# An antibody Fv against an HP domain-containing protein

The site on this HP domain-containing protein posed a problem of mixed chemistry. Its helices and loops set prolines, leucines and a phenylalanine among charged side chains, so a binder had to cover nonpolar surface without leaving buried charges or backbone groups unpaired. Every structure and outcome here was computed, and none was measured.

Target sequence: SDSELSSKVILVQDALARLCKTQYSMEEVLARPLPEGVDPLKLEVYLSDEDFQRVLEMKKDEFNALPAWKQLNLKKSKGLF

Starting Fv: VH: QVQLQESGPGLVKPSETLSLTCTVSGFSVSDYTHHWVRQAPGKGLEWLGVIYKSGSAKYNTPFTSRLTISVDTSKNQFSLKLSSVTAADTAVYYCARLFLGVIDHWGQGTLVTVSS VL: EIVLTQSPDFQSVTPKEKVTITCRASQSVDAGLHWYQQKPDQSPKLLIKHASLLESGIPSRFSGSGSGTDFTLTINSLEAEDAATYYCQQDYGKTTTFGQGTKLEIK

A model of the two together, with the target as the first chain:
């Protein structure tokens, strides 16, 4: 029925909103143990540009230009692991 | 100045609920992640659980059915409730704040004795 | 569940000696391993964060090393005030755990 479809659409929209969350505060990224749903391999990706620069002390473009081993070492030195 | 202070009854009867409150000052309770940790007399530290900035919580496995951690922003407090207690739950209970990935401040701790 | 096993459980030591305490994790915790000091009748105090970073205000005679599963806390030239119980803690896993503790006493 139309009411059942509307309820299912609302539930799907809520689930999609949670799955689409692409930004967390610095406190959420650094929280330990990590909350459910936070991907430990994407901790720096969740940060705003401002928070990224505060934590990693460089811009996202500069960081992304580094070799993978150096990116990993920097993330570990800043607690993003 | 950052402070955390545990409060609650020091004596709880077996099978009842142990209820503690941590009052924080110098910061807003809703801006940080917080932990509860306990220490039985003469024993080591045991992590109980964490409450995140979002208000969701995560519990140590042995306590998932008995433990609730919650926050009351209007009183600048977070709380612990442990149901169905036994003598094994006798311990000093600490609240603590997480800052920049590590626990940076601990309360003074409060002894809770479970005894008839 | 990540279990942390400390060694030794207890050690009686002489001032000025070098003391080494180990913490072994049942699985890798990368550098998500921290060390705390707890003196009698006091709350725990953070010493070393992320395996090797000295917390502000902690004397330089304390150092930490290790990554993965094997970690070491070292006290170079022990002071009488270092008599305490030392705990490692991991927060890399889904839950956090503490080691069982290492008690240091001064001879």
């Amino acid at each position: 029925s139309d009411s059942e479809l509307s309820s299912k659409v609302i539930l799907v929209q809520d689930a999609l909103a949670r799955l689409c969350k692409t930004q967390y505060s610095m406190e959420e990224v650094l929280a330990r143990p990590l909350p459910e749903g936070v991907d430990p391999l994407k901790l720096e990706v969740y940060l705003s540009d401002e928070d990224f620069q505060r934590v990693l002390e460089m811009k996202k473009d500069e960081f992304n230009a580094l070799p993978a081993w150096k990116q990993l070492n920097l993330k570990k030195s800043k607690g993003l692991f | 100045q950052v402070q955390l202070q545990e409060s609650g009854p020091g004596l709880v009867k077996p099978s009842e609920t142990l209820s503690l409150t941590c009052t924080v000052s110098g910061f807003s309770v809703s801006d940080y992640t917080h932990h509860w940790v306990r220490q039985a007399p003469g024993k080591g530290l045991e992590w109980l659980g964490v409450i995140y900035k979002s208000g969701s919580a995560k519990y140590n496995t042995p306590f998932t059915s008995r433990l609730t951690i919650s926050v009351d922003t209007s009183k600048n407090q977070f709380s612990l409730k442990l149901s169905s207690v036994t003598a094994a739950d006798t311990a000093v209970y600490y609240c603590a704040r997480l800052f920049l990935g590590v626990i940076d401040h601990w309360g003074q701790g409060t002894l809770v004795t479970v005894s008839s | 569940e990540i279990v942390l096993t400390q060694s030794p459980d207890f050690q009686s030591v002489t001032p000025k000696e070098k003391v080494t305490i180990t913490c072994r994790a049942s699985q890798s915790v990368d550098a998500g391993l921290h060390w705390y000091q707890q003196k009698p009748d006091q709350s725990p105090k953070l010493l070393i964060k992320h395996a090797s970073l000295l917390e502000s205000g902690i004397p330089s005679r304390f150092s930490g090393s290790g990554s993965g599963t094997d970690f070491t806390l070292t006290i170079n030239s022990l002071e009488a005030e270092d008599a305490a119980t030392y705990y490692c803690q991991q927060d890399y896993g889904k839950t956090t755990t503490f080691g069982q503790g290492t008690k240091l006493e001064i001879k």

Numbering is sequential along each chain. The prefixes H: and L: mark the antibody's heavy and light chains, and unprefixed residues belong to the target. Each mutant was made from, and compared with, the reference, meaning the best design up to that point.

## The surroundings of Arg32 and Pro33

The first mutant combined H:Y32R in CDR-H1 with H:V50E in CDR-H2 and was a far poorer predicted binder than the starting design. H:Tyr32 had only grazed Glu27, while H:Val50 had rested against Pro33. The mutant could not be placed reliably on the target. A carboxylate beside a proline ring would plausibly be costly to desolvate, but the two mutations were not tested separately.

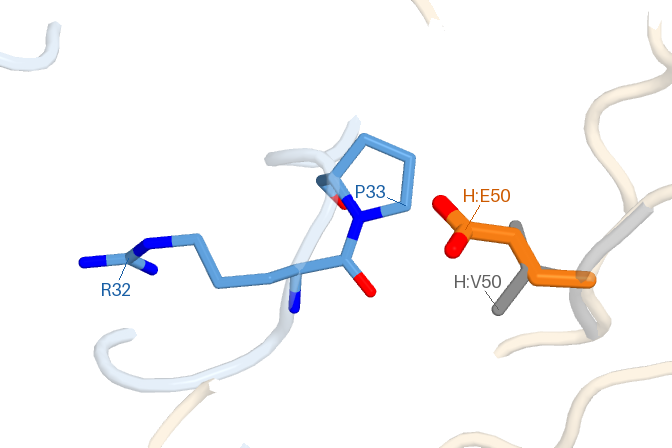
H:V50E overlaid on the reference pose near Arg32 and Pro33, with the old side chain gray, the new one orange and target residues blue. Dashes in these pictures mark polar contacts in a single prediction; only those that persist from model to model count as bonds in the text.

L:D91Y, in CDR-L3, also gave a far poorer predicted binder. L:Asp91 had lain against Arg32, a small acidic residue beside a basic one, and no dependable pose emerged with tyrosine. The ring removed that charge pairing and may have crowded the arginine.

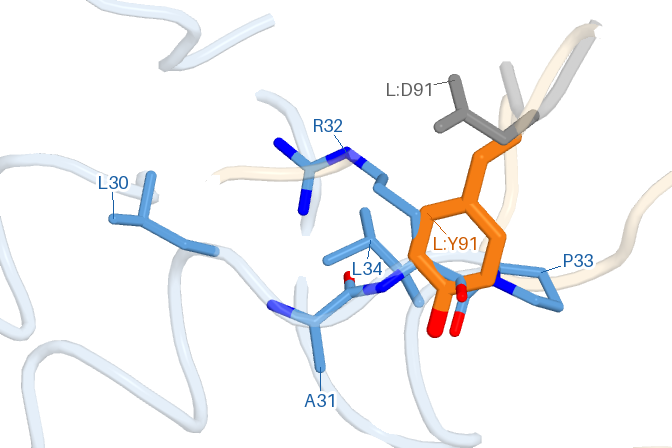
L:D91Y overlaid on the reference pose beside the target stretch from Leu30 to Leu34.

Pairing H:H35V in CDR-H1 with L:D30Y in CDR-L1 made a much poorer predicted binder. H:His35 had hydrogen-bonded to the Arg32 backbone, and L:Asp30 had formed a salt bridge with Lys76 while touching Phe81. A valine side chain could not supply that hydrogen bond, nor tyrosine the salt bridge. With the new pose uncertain, this mutant alone did not show which loss mattered.

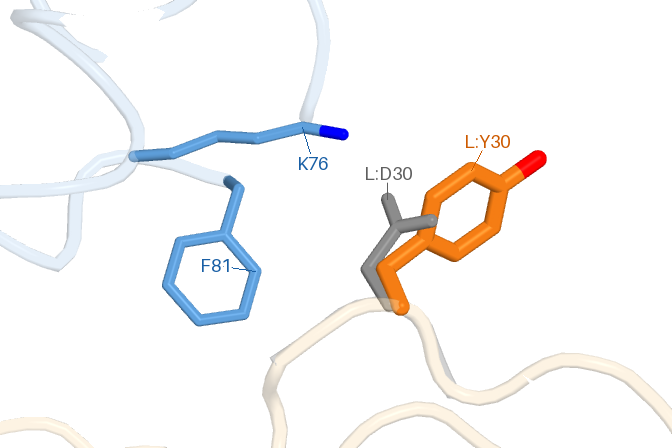
L:D30Y overlaid on the reference pose near Lys76 and Phe81.

With H:V50F alone, the Fv was a far poorer predicted binder. The compact valine had sat against Pro33, whereas the phenylalanine mutant had no trustworthy placement. Both residues are nonpolar, so the result suggested limited room beside the proline.

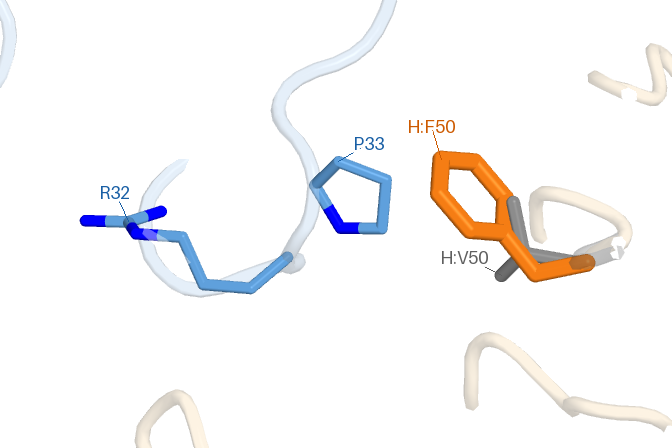
H:V50F overlaid on the reference pose near Arg32 and Pro33.

## CDR-H3, CDR-H2 and the proline-rich loop

H:L98G, in CDR-H3, produced a much poorer predicted binder. H:Leu98 had covered Ala31, a natural match of aliphatic groups. Glycine left the pose unresolved, perhaps because it both removed that cover and loosened the CDR.

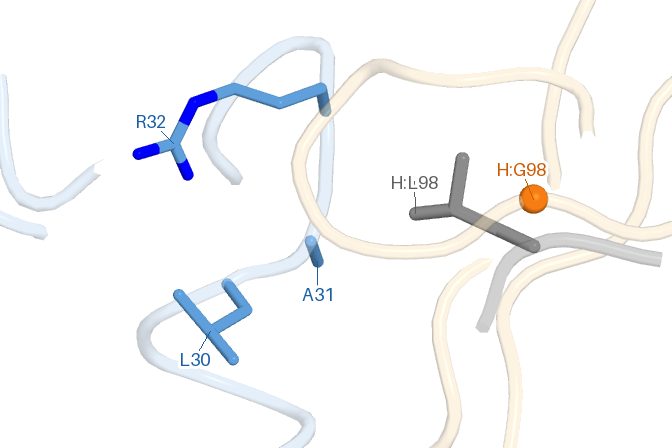
H:L98G overlaid on the reference pose near Leu30, Ala31 and Arg32.

The neighboring mutation H:F99I made a poorer predicted binder. H:Phe99 had no consistent contact with the target, and the isoleucine mutant could not be positioned with confidence, so contacts did not explain the result. The ring may have helped shape CDR-H3.

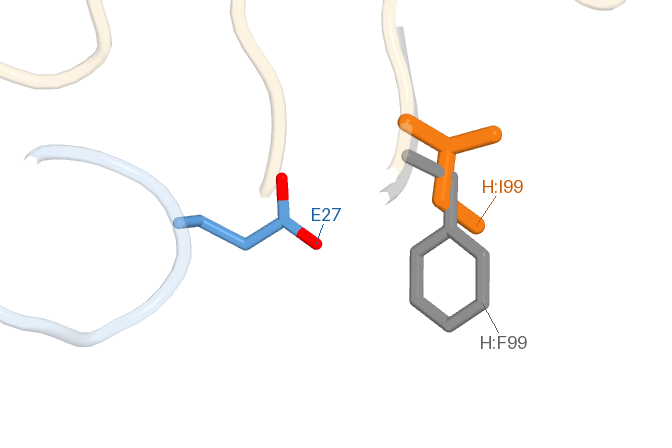
H:F99I shown with target Glu27.

A far poorer predicted binder came from H:Y52L in CDR-H2. H:Tyr52 had spread across Ala31, Pro33, Leu34 and Pro35 and hydrogen-bonded to the Pro33 backbone. No reliable complex was obtained with leucine. Aromatic faces suit proline rings, and leucine probably fell short because it offered neither a flat surface nor a hydroxyl.

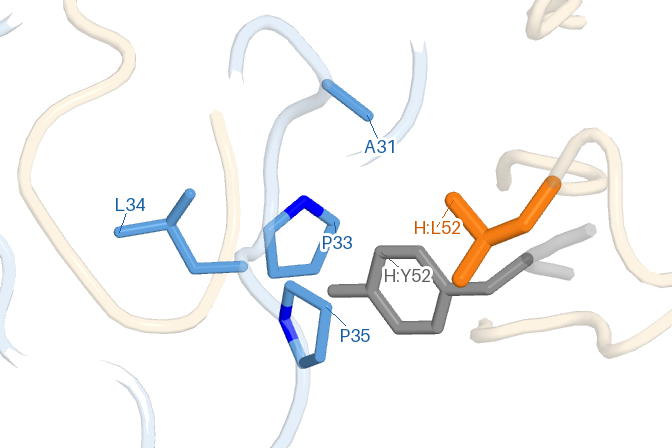
H:Y52L beside Ala31, Pro33, Leu34 and Pro35.

The mutant carrying H:K58N in CDR-H2 and L:A31G in CDR-L1 was a poorer predicted binder. H:Lys58 had lain along Glu36, forming a salt bridge with it and a hydrogen bond to the Leu34 backbone, while L:Ala31 had met Phe81. Asparagine lacked lysine's reach and charge, and glycine lacked alanine's methyl group. Either could have contributed, and the new pose was too uncertain to say more.

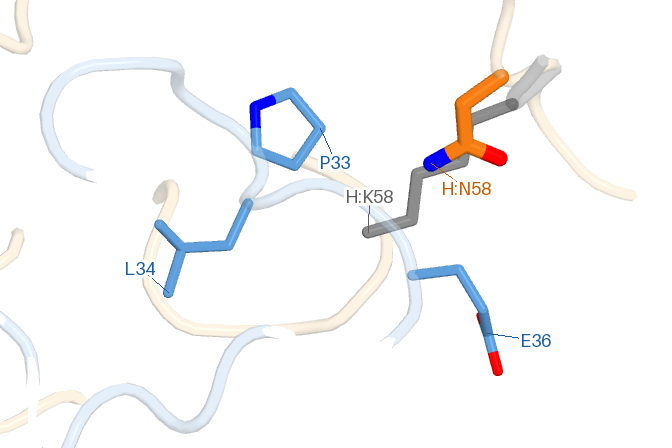
H:K58N near Pro33, Leu34 and Glu36.

Together, H:L98N and L:D91G yielded a poorer predicted binder. The original residues had contacted Ala31 and Arg32, respectively, and their replacements could not be located reliably. A polar amide seemed ill suited to the alanine methyl, and glycine withdrew the acid beside the arginine, but their separate costs remained unknown.

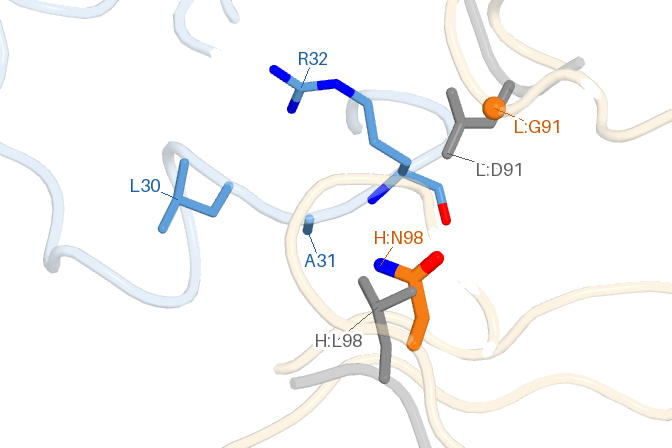
H:L98N and L:D91G overlaid on the reference pose near Leu30, Ala31 and Arg32.

## The margins at Pro33 and Glu27

L:T96V, in CDR-L3, was neither a better nor a poorer predicted binder. Threonine had only brushed Pro33, whereas valine, with a methyl in place of the hydroxyl, settled against it. H:Lys53 also gained contact with Glu27. The closer fit brought no clear benefit, and the reference kept its threonine.

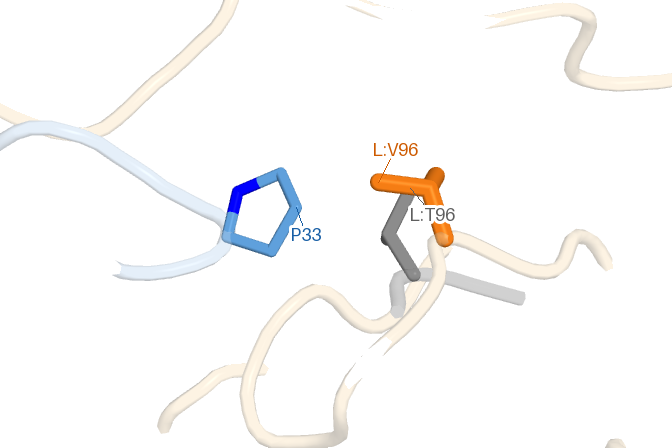
L:T96V beside Pro33.

H:D31S, in CDR-H1, left the Fv a comparable predicted binder. Aspartate and serine both merely skimmed Glu27, so any repulsion between the two acids had probably been small. The starting design remained the reference.

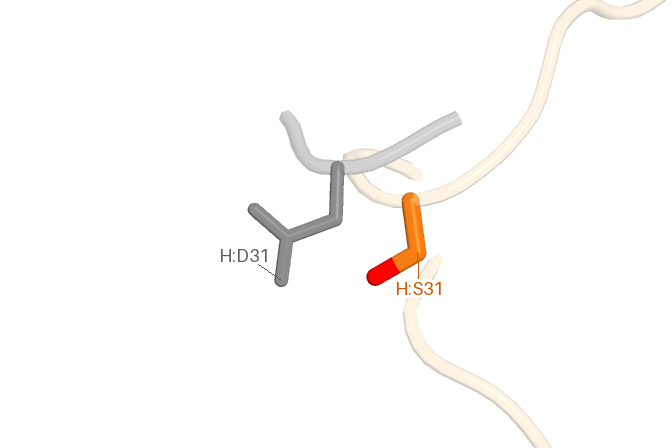
H:D31S, with no target residue close enough to be drawn.

## The light chain and the target's C-terminal end

L:D30N gave a better predicted binder and became the reference. Asparagine kept the contact with Phe81 but gave up the salt bridge to Lys76. Elsewhere, H:Lys53 reached Glu27 and H:Tyr52 drew away from Leu34. A neutral amide may have been easier to bury beside the phenyl ring than a carboxylate, enough to outweigh the lost ion pair.

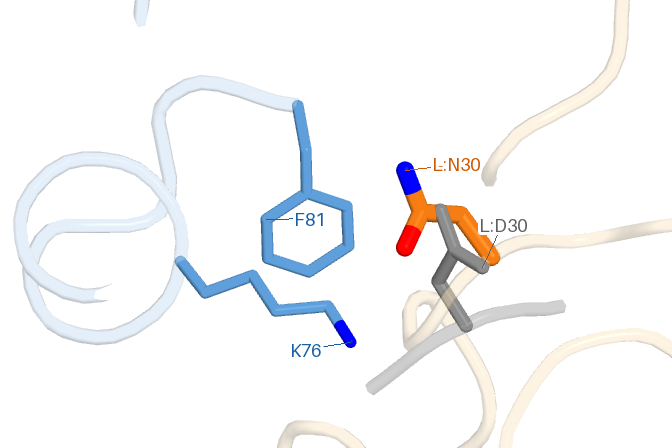
L:D30N near Lys76 and Phe81.

Adding L:L53T in CDR-L2 together with L:T96V made a better predicted binder again, and both were carried forward. L:Leu53 had made no persistent contact, while L:Thr53 lightly touched Ser77. L:Val96 once more turned a glancing contact with Pro33 into a close one. L:His50 came against Gly79, and H:Lys58 lost both its Glu36 salt bridge and its hydrogen bond to Leu34.

The earlier neutral result for L:T96V hinted that L:L53T or the combination was responsible. However, that test had used a different reference, and L:L53T was never tried alone.

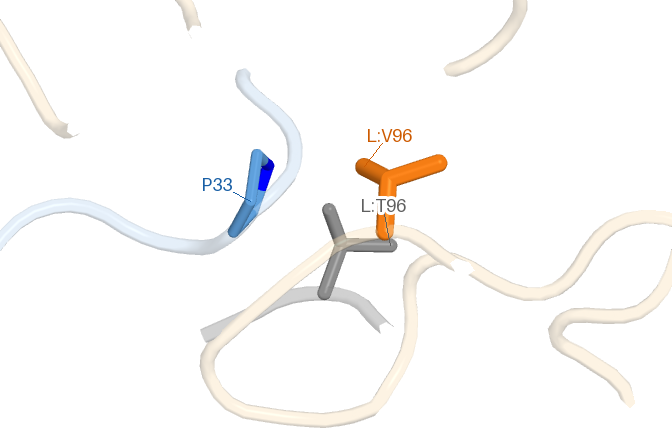
L:T96V, from the double mutant, beside Pro33.

The L:N30Y mutant was a better predicted binder and took over as the reference. In the preceding reference, L:Asn30 had touched Phe81 and also hydrogen-bonded to Lys76. Tyrosine dropped that bond and spanned Leu41 and Phe81. H:Gly101 gained a backbone-to-backbone hydrogen bond with Leu30 and L:Tyr92 met Pro40, while L:Ala31 and L:His50 parted from Phe81.

The progression from aspartate through asparagine to tyrosine suggested that covering this nonpolar patch mattered more than pairing with Lys76. It also made H:H35V the likelier cause of the earlier loss alongside L:D30Y, although the backgrounds differed.

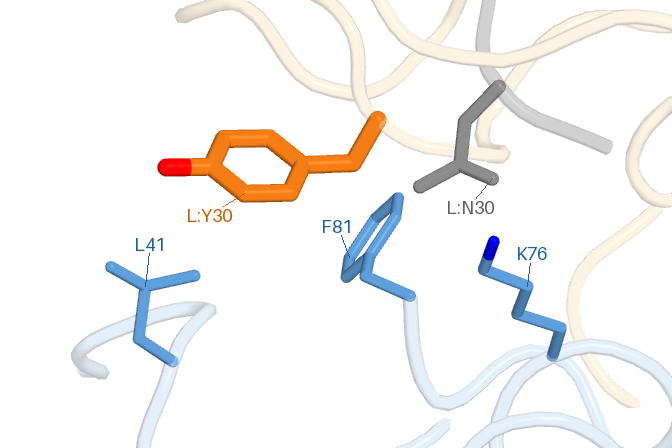
L:N30Y among Leu41, Lys76 and Phe81.

## The contacts at Ala31, Pro40 and Phe81

H:L98F turned this reference into a far poorer predicted binder. Phenylalanine contacted Ala31 and Arg32, just as leucine had. However, the hydrogen bond from H:Gly101 to Leu30 and the contact of L:His50 with Gly79 disappeared, although H:Lys58 regained its bond to the Leu34 backbone. The larger, stiffer ring may have held nearby surfaces apart. Taken with the glycine and asparagine mutants, this pointed to a need for leucine's shape as well as its nonpolar character.

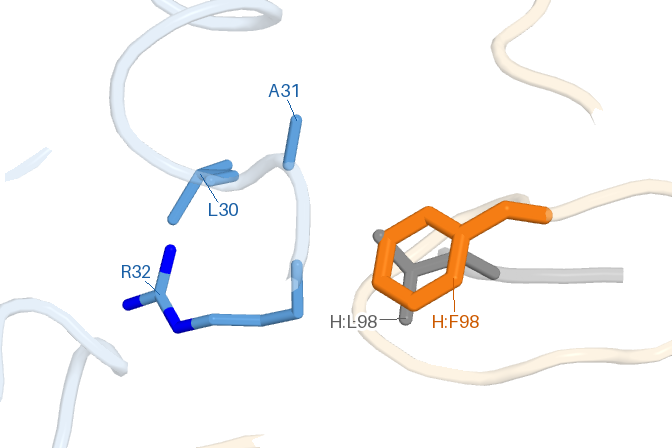
H:L98F near Leu30, Ala31 and Arg32.

Combining H:Y52I with L:Y92W in CDR-L3 resulted in a much poorer predicted binder. H:Tyr52 had covered Ala31, Pro33 and Pro35 and bonded to the Pro33 backbone, whereas isoleucine only grazed Glu27 and Ala31. L:Trp92 kept the tyrosine's contact with Pro40 but lost Phe81.

The pose also shifted, separating H:Val50 from Pro33, H:Gly101 from Leu30 and L:Tyr30 from Phe81. New contacts of H:Lys58 with the Leu34 backbone, H:Leu100 with Lys78 and L:Ala31 with Phe81 did not compensate. The outcome echoed H:Y52L, though the tryptophan could have shared in the loss.

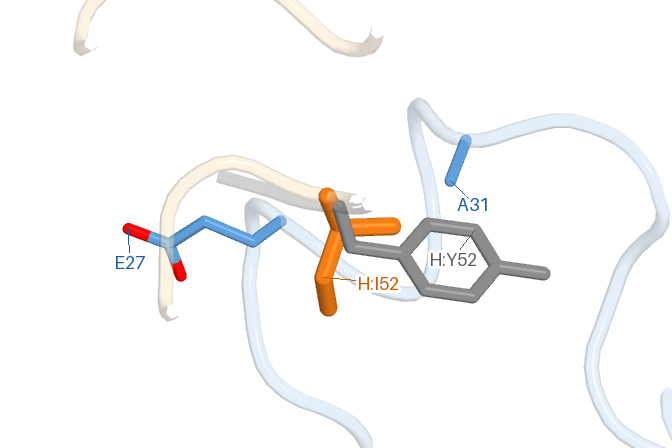
H:Y52I near Glu27 and Ala31, with the reference binder overlaid on the mutant's pose.

With L:Y92K, the Fv was a poorer predicted binder. Tyrosine had rested against Pro40 and Phe81. Lysine instead hydrogen-bonded to the Phe81 backbone and brought its positive charge close to Arg32. Repulsion and the loss of aromatic cover probably outweighed the new bond.

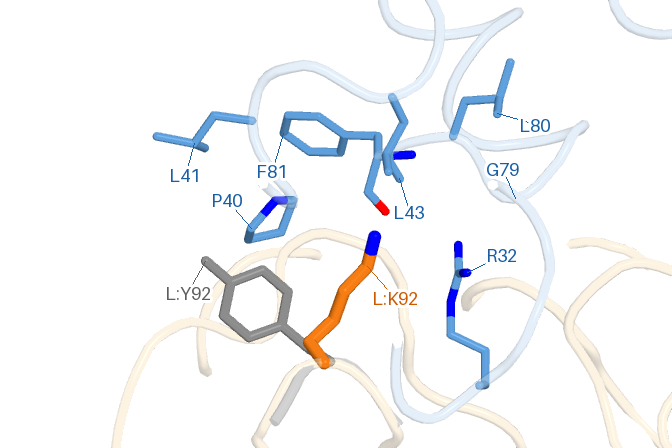
L:Y92K with nearby target residues, including Arg32, Pro40, Leu41 and Phe81.

## The interface as a whole

The best design was the L:N30Y mutant, which differed from the start by L:D30Y, L:L53T and L:T96V. It was a far better predicted binder than the starting Fv, and its interface was modelled with moderate confidence.

Its sequence: VH: QVQLQESGPGLVKPSETLSLTCTVSGFSVSDYTHHWVRQAPGKGLEWLGVIYKSGSAKYNTPFTSRLTISVDTSKNQFSLKLSSVTAADTAVYYCARLFLGVIDHWGQGTLVTVSS VL: EIVLTQSPDFQSVTPKEKVTITCRASQSVYAGLHWYQQKPDQSPKLLIKHASTLESGIPSRFSGSGSGTDFTLTINSLEAEDAATYYCQQDYGKTVTFGQGTKLEIK

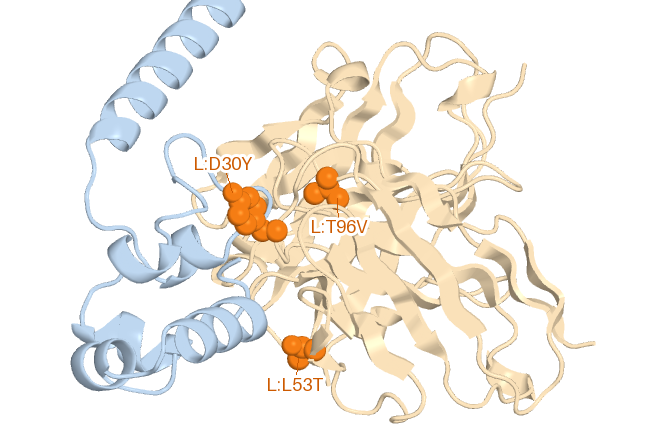
The final complex, with the target pale blue, the binder pale orange and side chains that differ from the start as orange spheres.

Along the loop from Ala31 to Pro35, the predictions favored close nonpolar fit backed by hydrogen bonds to the target backbone. H:Tyr52 supplied an aromatic face and a hydroxyl, and H:Leu98 a medium-sized aliphatic side chain. Compact H:Val50 enclosed Pro33 together with framework H:Trp47 and L:Val96, although threonine had served about as well at the last position. H:His35 bonded to the Arg32 backbone, with small, acidic L:Asp91 beside the same residue.

Over Pro40, Leu41 and Phe81, the predictions favored uncharged aromatic cover from L:Tyr30 and L:Tyr92, while the salt bridges to Lys76 and Glu36 appeared dispensable. They argued against bulky rings in place of H:Val50, H:Leu98 or L:Asp91, aliphatic replacements for H:Tyr52 or H:Phe99, removal of the H:Leu98 side chain, and a positive charge next to Arg32.